# Mutating a minibinder against an HxlR family transcriptional regulator

The target was an HxlR family transcriptional regulator, with this sequence: MPVNGRPQTLQGCMAAMGAVQDALYVVGGKWKLPVIVALRENGPLRFNELQRSVRGISARVLSTELKQLELNGFLERSVDTGTPVVVEYRLTPYADTLSPVLGALREWGAMHREKIRGREPAASAAPADGPPADAGIGVPAL

The starting design was a helical minibinder of 63 residues: SRALEVAEKIMKQPDPDIAAEAQLNFDIAVDFLKKAEKGGPGAKEALRKAEKLFDFVEEILNQ

The two are predicted to dock like this:
Amino acid sequence: MPVNGRPQTLQGCMAAMGAVQDALYVVGGKWKLPVIVALRENGPLRFNELQRSVRGISARVLSTELKQLELNGFLERSVDTGTPVVVEYRLTPYADTLSPVLGALREWGAMHREKIRGREPAASAAPADGPPADAGIGVPAL
Amino acid sequence: SRALEVAEKIMKQPDPDIAAEAQLNFDIAVDFLKKAEKGGPGAKEALRKAEKLFDFVEEILNQ
């Protein structure tokens, strides 16, 4: 069985899986990372500006995602009760801890997309009269 | 109470996107109300902020 400090036991593997599951619970899904990226690229945004920056998100879904991201400490609300009232969303410094995760996902996604394109066999997909068409099979985006 | 009146208006909003934006800002107003109810320094300012947020929620509902 494994030596101390190396997760080669069932319990060690379950602990490592638990950490991955925690990460996915917090930043997984279709919208959480795109919302974070929109705020990284644009700085603080009002609700409608953020909705427009995250293509395809409904206001109902955005509201839910913002609540969860705020609860986990990735963003905060800035409220100015002047005239007019302004409510903006911005990333906290804690969101910077996601930078290596975003980088890794980008790198892996690009590598995977190239693997799919380099593997594409014209004979198995469809007959081609010339050079094989680009596989056109989209690599899943974040 | 103002909070109950505004909450009822949100529940009656037929556009779910407008209702969702209104609800998010209503929750901010309620957070200020909770700070005001604890009392102490800043309680009157927190109440004033809550009232301004309720006004903002009504603007969202009337857009």

The site had two parts. Target F47, A59, R60, S63 and K67 lay in helices, while R77, V79, V87 and Y89 lay in strands, with T81 and V85 in an adjoining loop. The binder's second helix reached across both parts, and its third helix met the strands and loop.

Every structure and effect described here was computed, not measured. Each trial changed the current lead, meaning the best design up to that point, and was judged against it.

## Trial 1: K52→S

We began on the binder's third helix, where K52 rested against target T81 and hydrogen-bonded to its backbone. With K52→S included, the binder was predicted to fall far short of the starting design. The variant had no reliable pose, so we could not read its contacts. Serine was probably too short to do what lysine had done at the loop.

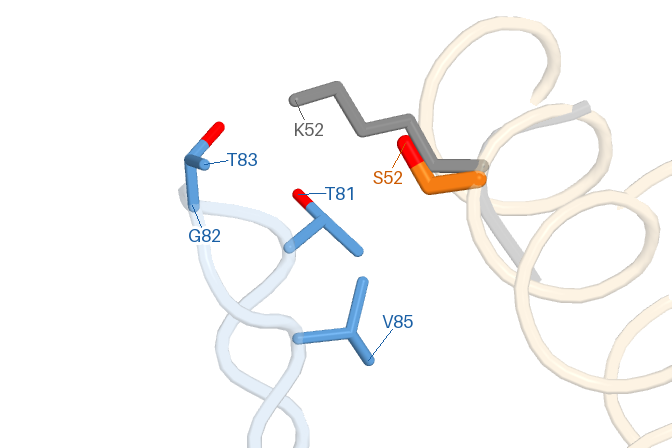
K52→S laid onto the earlier pose near target T81, G82, T83 and V85, with the old side chain gray, the new one orange and target residues blue. These views use one predicted model apiece and draw its polar contacts as dashes; the description keeps to bonds found in a majority of the models.

## Trial 2: F56→G

One turn along, binder F56 lay against target V85 and V87. For F56→G, the computation gave much weaker binding. Again, no trustworthy pose emerged. Glycine left nothing to cover the two valines, and its flexibility may also have loosened the helix.

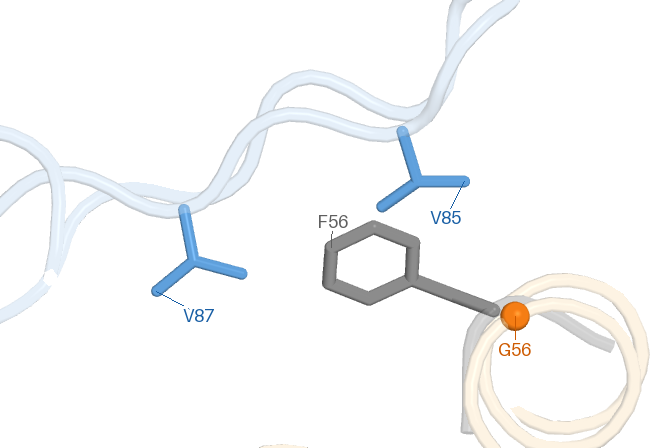
F56→G beside target V85 and V87.

## Trial 3: L24→F

Binder L24, on the second helix, touched target F47, S63, K67 and Y89, and its backbone hydrogen-bonded to R77. Given L24→F, predicted binding dropped. The binder's placement became uncertain. With so many neighbours around this position, there may have been no room for a rigid ring.

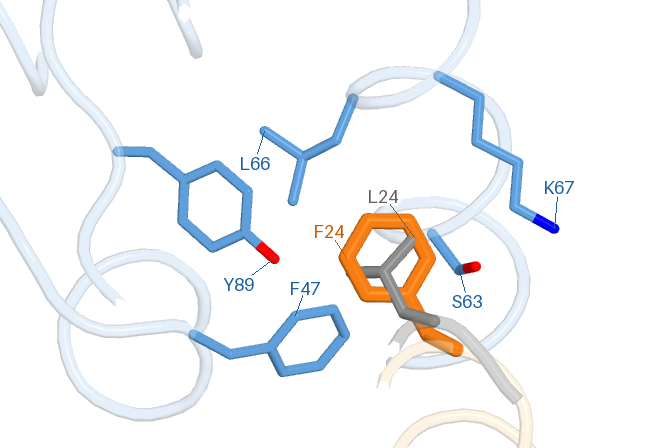
L24→F among target F47, S63, L66, K67 and Y89.

## Trial 4: E21→Q

Binder E21 leaned on the ring of target F47. Checked in silico, E21→Q looked like an upgrade, and it entered the current lead. Glutamine kept the F47 contact, so the contacts alone did not explain the gain. It has glutamate's length without the charge, and a neutral amide is probably easier to shield from water beside an aromatic ring.

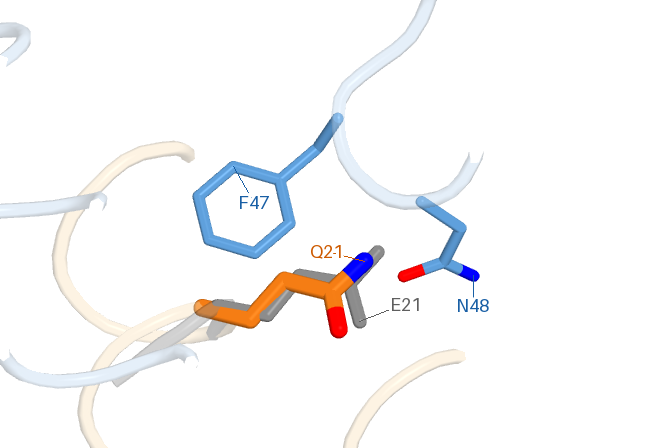
E21→Q next to target F47 and N48.

## Trial 5: D17→F

In the new lead, binder D17 touched target A59 and hydrogen-bonded to the backbone of A59 and R60. D17→F appeared highly detrimental to predicted binding, and the variant found no dependable pose. Think about what aspartate offered: a small, negative group suited to exposed backbone NH groups near the start of a helix. A phenyl ring could not supply those bonds.

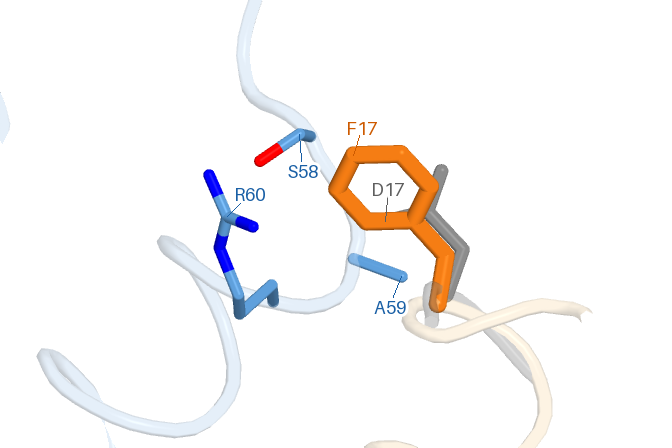
D17→F laid onto the earlier pose by target S58, A59 and R60.

## Trial 6: D27→R

Binder D27 had formed a salt bridge with target K67 at the start, but in the current lead it only grazed that lysine. Carrying D27→R, the binder was expected to trail the lead by a wide margin. Its pose was unresolved. The likely trouble was a positive charge placed near target K67 and R77, both positive themselves.

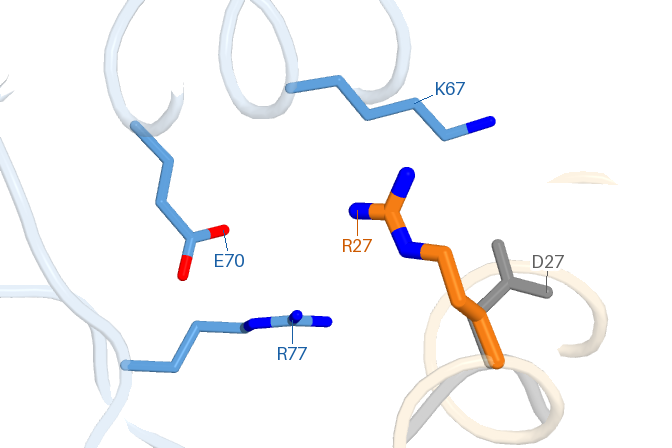
D27→R laid onto the earlier pose near target K67, E70 and R77.

## Trial 7: D17→H

We returned to binder D17 and its hydrogen bonds to the backbone of target A59 and R60. Modelled binding for D17→H came out far weaker, with no credible pose. Histidine can form hydrogen bonds, yet it failed as phenylalanine had. Polarity alone was evidently not enough, and aspartate's compact shape or negative charge probably mattered.

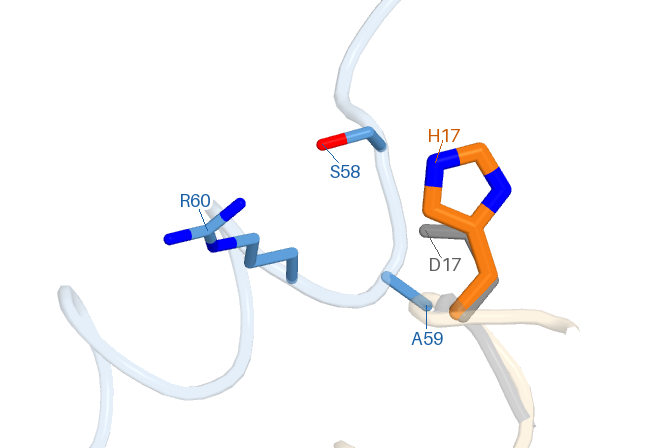
D17→H by target S58, A59 and R60.

## Trial 8: L24→N

In the current lead, binder L24 touched target F47 and K67 and kept its backbone bond to R77. With L24→N, predicted binding stayed about level, and the lead was unchanged.

Asparagine touched target F47 and S63 and hydrogen-bonded to S63 and Y89. The K67 and R77 contacts disappeared, as did that between binder F56 and target V87. The new bonds may have offset those losses. Notice that asparagine branches at the same carbon as leucine, so it could plausibly fit where phenylalanine had not.

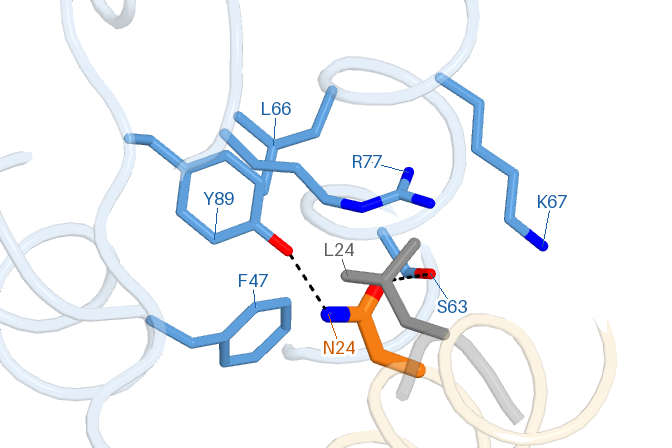
L24→N among target F47, S63, L66, K67, R77 and Y89.

## Trial 9: Q21→S

Binder Q21 lay against target F47. In silico, Q21→S looked like a severe downgrade, and no pose could be trusted. Serine is neutral too, so removing charge was not the whole story here. The side chain probably also needed enough length to reach the ring.

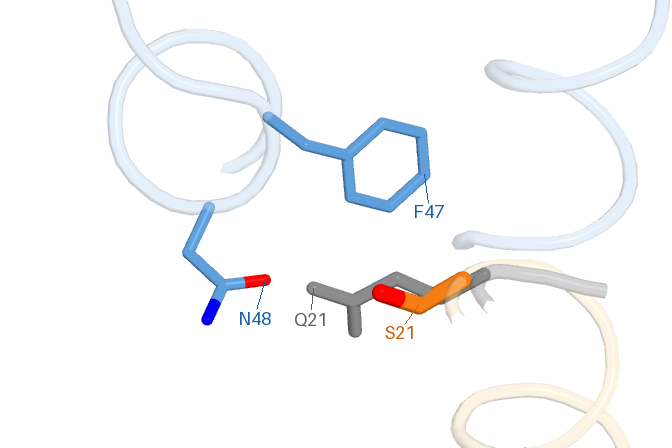
Q21→S next to target F47 and N48.

## Trial 10: D27→W

Binder D27 was still only brushing target K67. D27→W appeared harmful to modelled binding.

Tryptophan likewise hardly reached K67. The backbone of binder A20 gained a hydrogen bond to target S63, but binder L24 lost target K67 and binder F56 lost target V87. The large ring seemed to unsettle other contacts while adding little. Like arginine, it also removed a negative charge from beside the lysine.

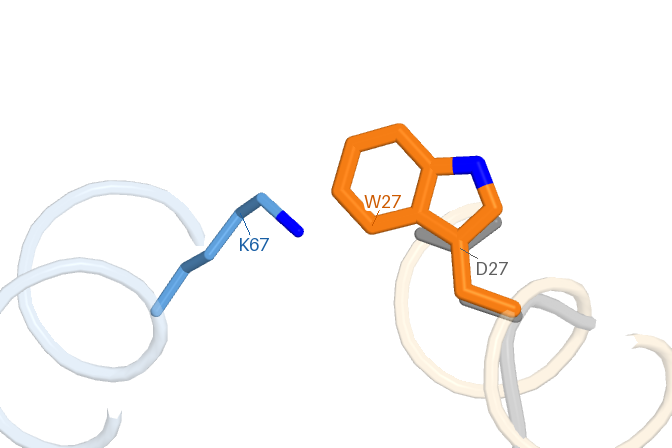
D27→W beside target K67.

## Trial 11: L53→Q

On the third helix, binder L53 touched target V79. With L53→Q in place, the binder was predicted to underperform the current lead. Glutamine made no lasting target contact, and the binder took a different pose. A polar amide was probably a poor partner for valine, and may have disturbed the packing between the binder's own helices.

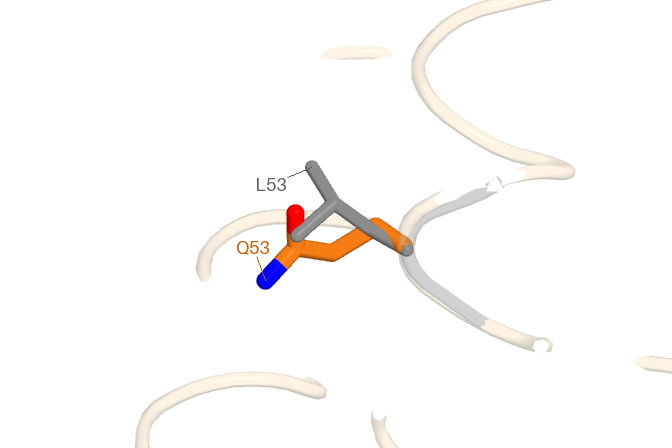
L53→Q with the old binder laid onto the new pose, and no target residue close enough to draw.

## Trial 12: K52→A

Binder K52 rested on target T81, though in this lead it lacked the earlier hydrogen bond. The computed result for K52→A was weaker binding. Alanine still touched T81, so no lost partner explained the drop. Taken with serine, this suggested that lysine's reach or charge contributed something that short side chains could not.

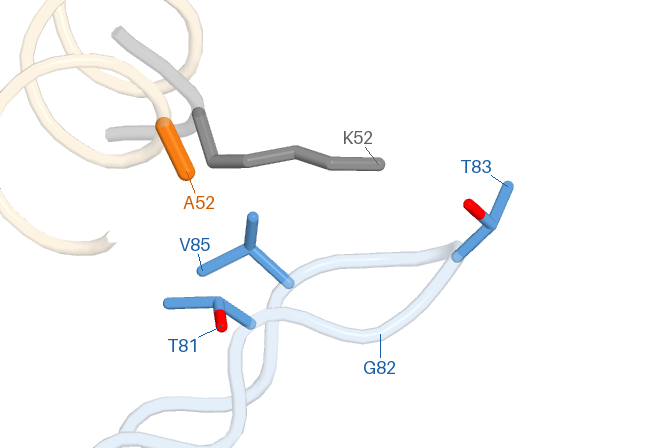
K52→A near target T81, G82, T83 and V85.

## Trial 13: Q13→N

Binder Q13 sat in a loop and had no consistent contact with the target. Given Q13→N, predicted binding rose, and the mutation joined E21→Q in the current lead. Asparagine made no consistent contact either, so the interface offered no explanation. It may have favored a loop shape that positioned the second helix, but that was conjecture.

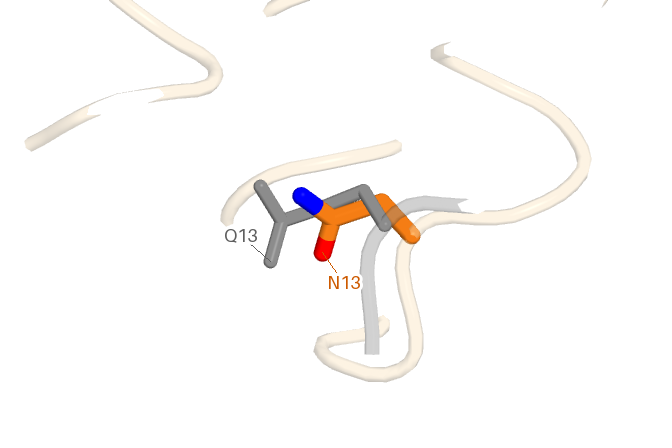
Q13→N, with no target residue close enough to draw.

## Trial 14: Q21→E

This mutation restored the original glutamate where binder Q21 touched target F47, now with N13 present. Checked by computation, Q21→E looked like a major step down.

Glutamate still touched F47, while binder L53 lost a contact it had made with target V85 in this lead. The result agreed with trial 4: in both backgrounds, the neutral side chain was favored, probably because a charge was costly to bury here.

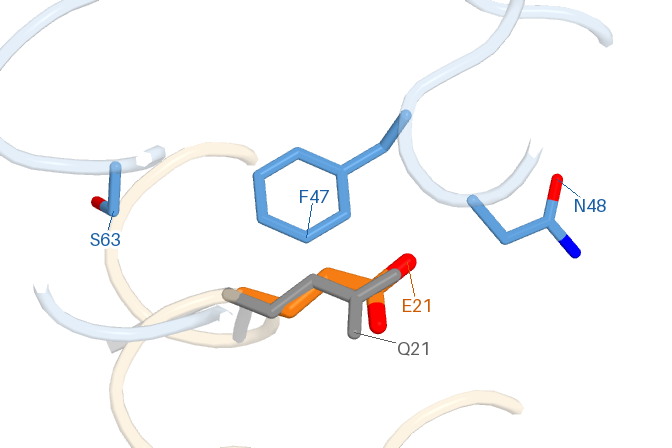
Q21→E near target F47, N48 and S63.

## Trial 15: I28→F

Binder I28 sat on the target's strands, against R77, V79 and V87. I28→F appeared beneficial to predicted binding and was carried into the current lead.

Phenylalanine kept all three partners and added target S78. Elsewhere, binder L24 gained target L66, binder D27 regained its salt bridge with target K67, and binder K49 reached target V79, although binder L53 lost target V85. The broad ring probably covered the strand surface more fully and helped seat both helices.

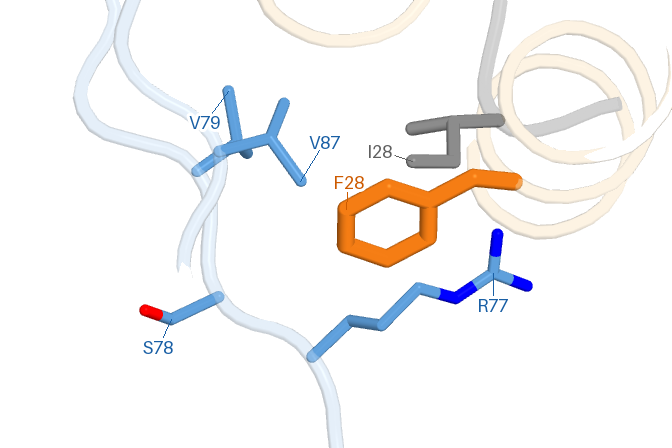
I28→F against target R77, S78, V79 and V87.

## Trial 16: K49→F

Binder K49 now lay along target V79 and T81. With K49→F included, the binder was expected to do far worse than the current lead. Phenylalanine touched the same two residues, so the contacts left the loss unexplained. Perhaps this spot suited a flexible chain whose charged tip could stay in water.

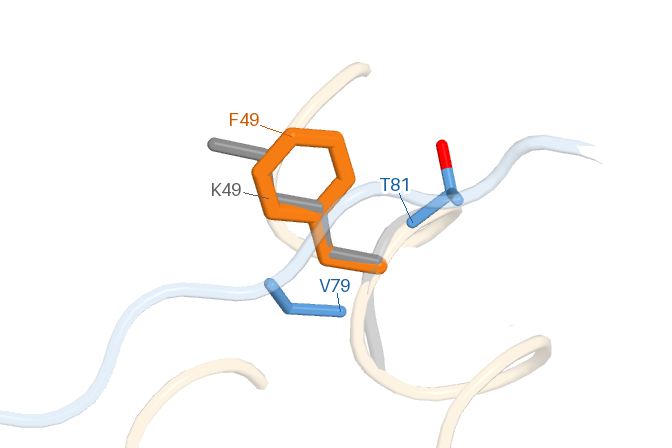
K49→F beside target V79 and T81.

## Trial 17: L53→F

Binder L53 was in contact with target V79. For L53→F, computed binding was much weaker. As with glutamine, the new residue held no stable target contact and the pose changed. Hydrophobicity alone was apparently insufficient, and leucine's size and shape probably helped set how the third helix met the target.

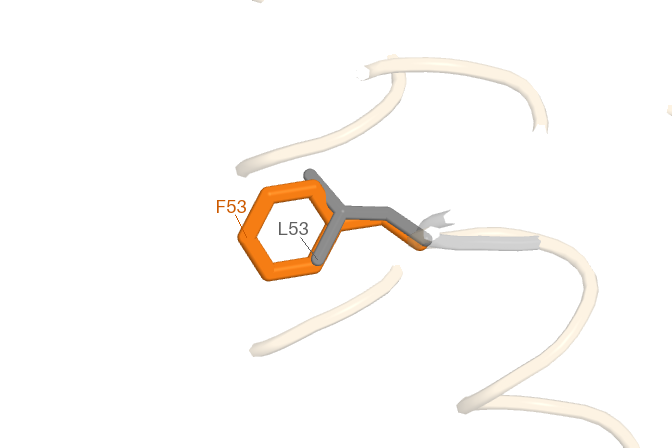
L53→F with the old binder laid onto the new pose, and no target residue near enough to draw.

## Trial 18: L24→I

Binder L24 now touched target F47, S63, L66, K67 and Y89, with its backbone bonded to R77. Given L24→I, predicted binding fell sharply.

Isoleucine kept all of these but K67. Binder D31 gained a salt bridge with target R77, while binder D17 lost its bond to the backbone of target R60. Isoleucine branches closer to the backbone than leucine or asparagine, which may have nudged the helix. Across the variants here, shape seemed to count for more than hydrophobicity.

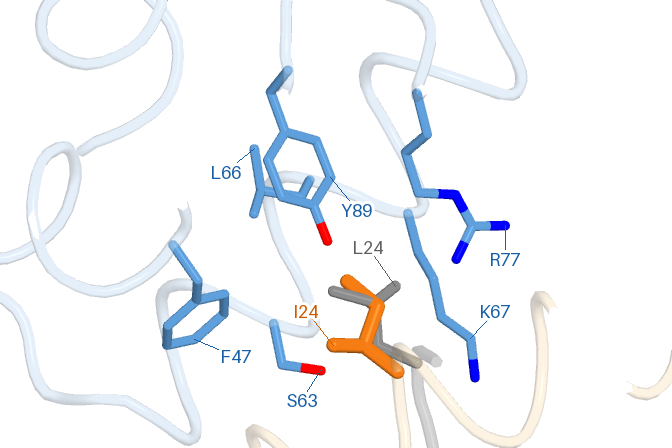
L24→I among target F47, S63, L66, K67, R77 and Y89.

## Trial 19: F28→L

Binder F28 covered target R77, S78, V79 and V87. In silico, F28→L looked like a large downgrade.

Leucine held only R77 and V79. The salt bridge from binder D27 to target K67 vanished, and binder F32 and K49 both lost target V79. Since isoleucine had also done worse than phenylalanine, the wide, flat ring was probably what supported these neighbouring contacts.

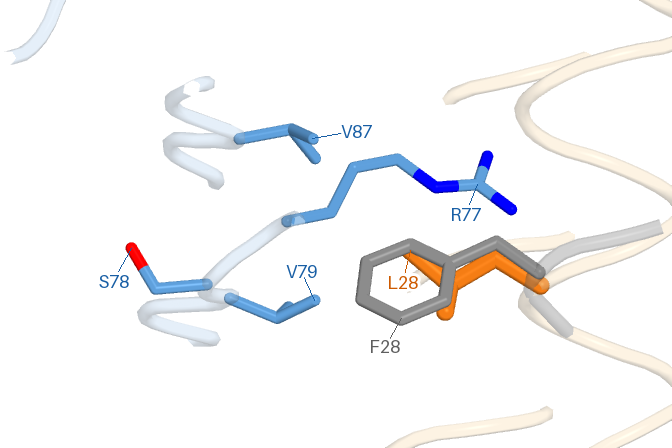
F28→L against target R77, S78, V79 and V87.

## What this target wants from a binder

The best design came from trial 15 and carried Q13→N + E21→Q + I28→F. It had a confidently modelled interface and was predicted to bind far better than the starting design.

Its sequence was: SRALEVAEKIMKNPDPDIAAQAQLNFDFAVDFLKKAEKGGPGAKEALRKAEKLFDFVEEILNQ

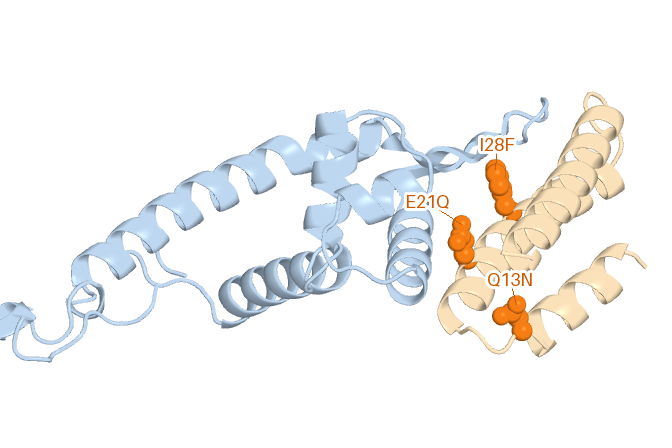
The whole final complex, with the target pale blue, the binder pale orange and the side chains that differ from the start as orange spheres.

On the target's helices, the predictions favored aspartate at binder position 17, bonding to the backbone of target A59 and R60. They favored a long, neutral glutamine at 21 against target F47, and aspartate at 27 facing target K67. Binder position 24 suited leucine, with the similarly shaped asparagine about equal in the one background tested.

On the strands and loop, they favored an aromatic ring at binder position 28, leucine at 53 against target V79, and phenylalanine at 56 over target V85 and V87. Lysines at binder positions 49 and 52 did best beside target T81. Away from the interface, asparagine at 13 helped for reasons that remained unclear.

The predictions argued against a negative charge at binder position 21, a positive one at 27, isoleucine at 24, a polar amide at 53, and smaller side chains at 21, 28, 52 or 56. Above all, they gave no general reward for bulk. New rings hurt at 17, 24, 27, 49 and 53, and helped only at 28, where the target's strands offered a broad surface to cover.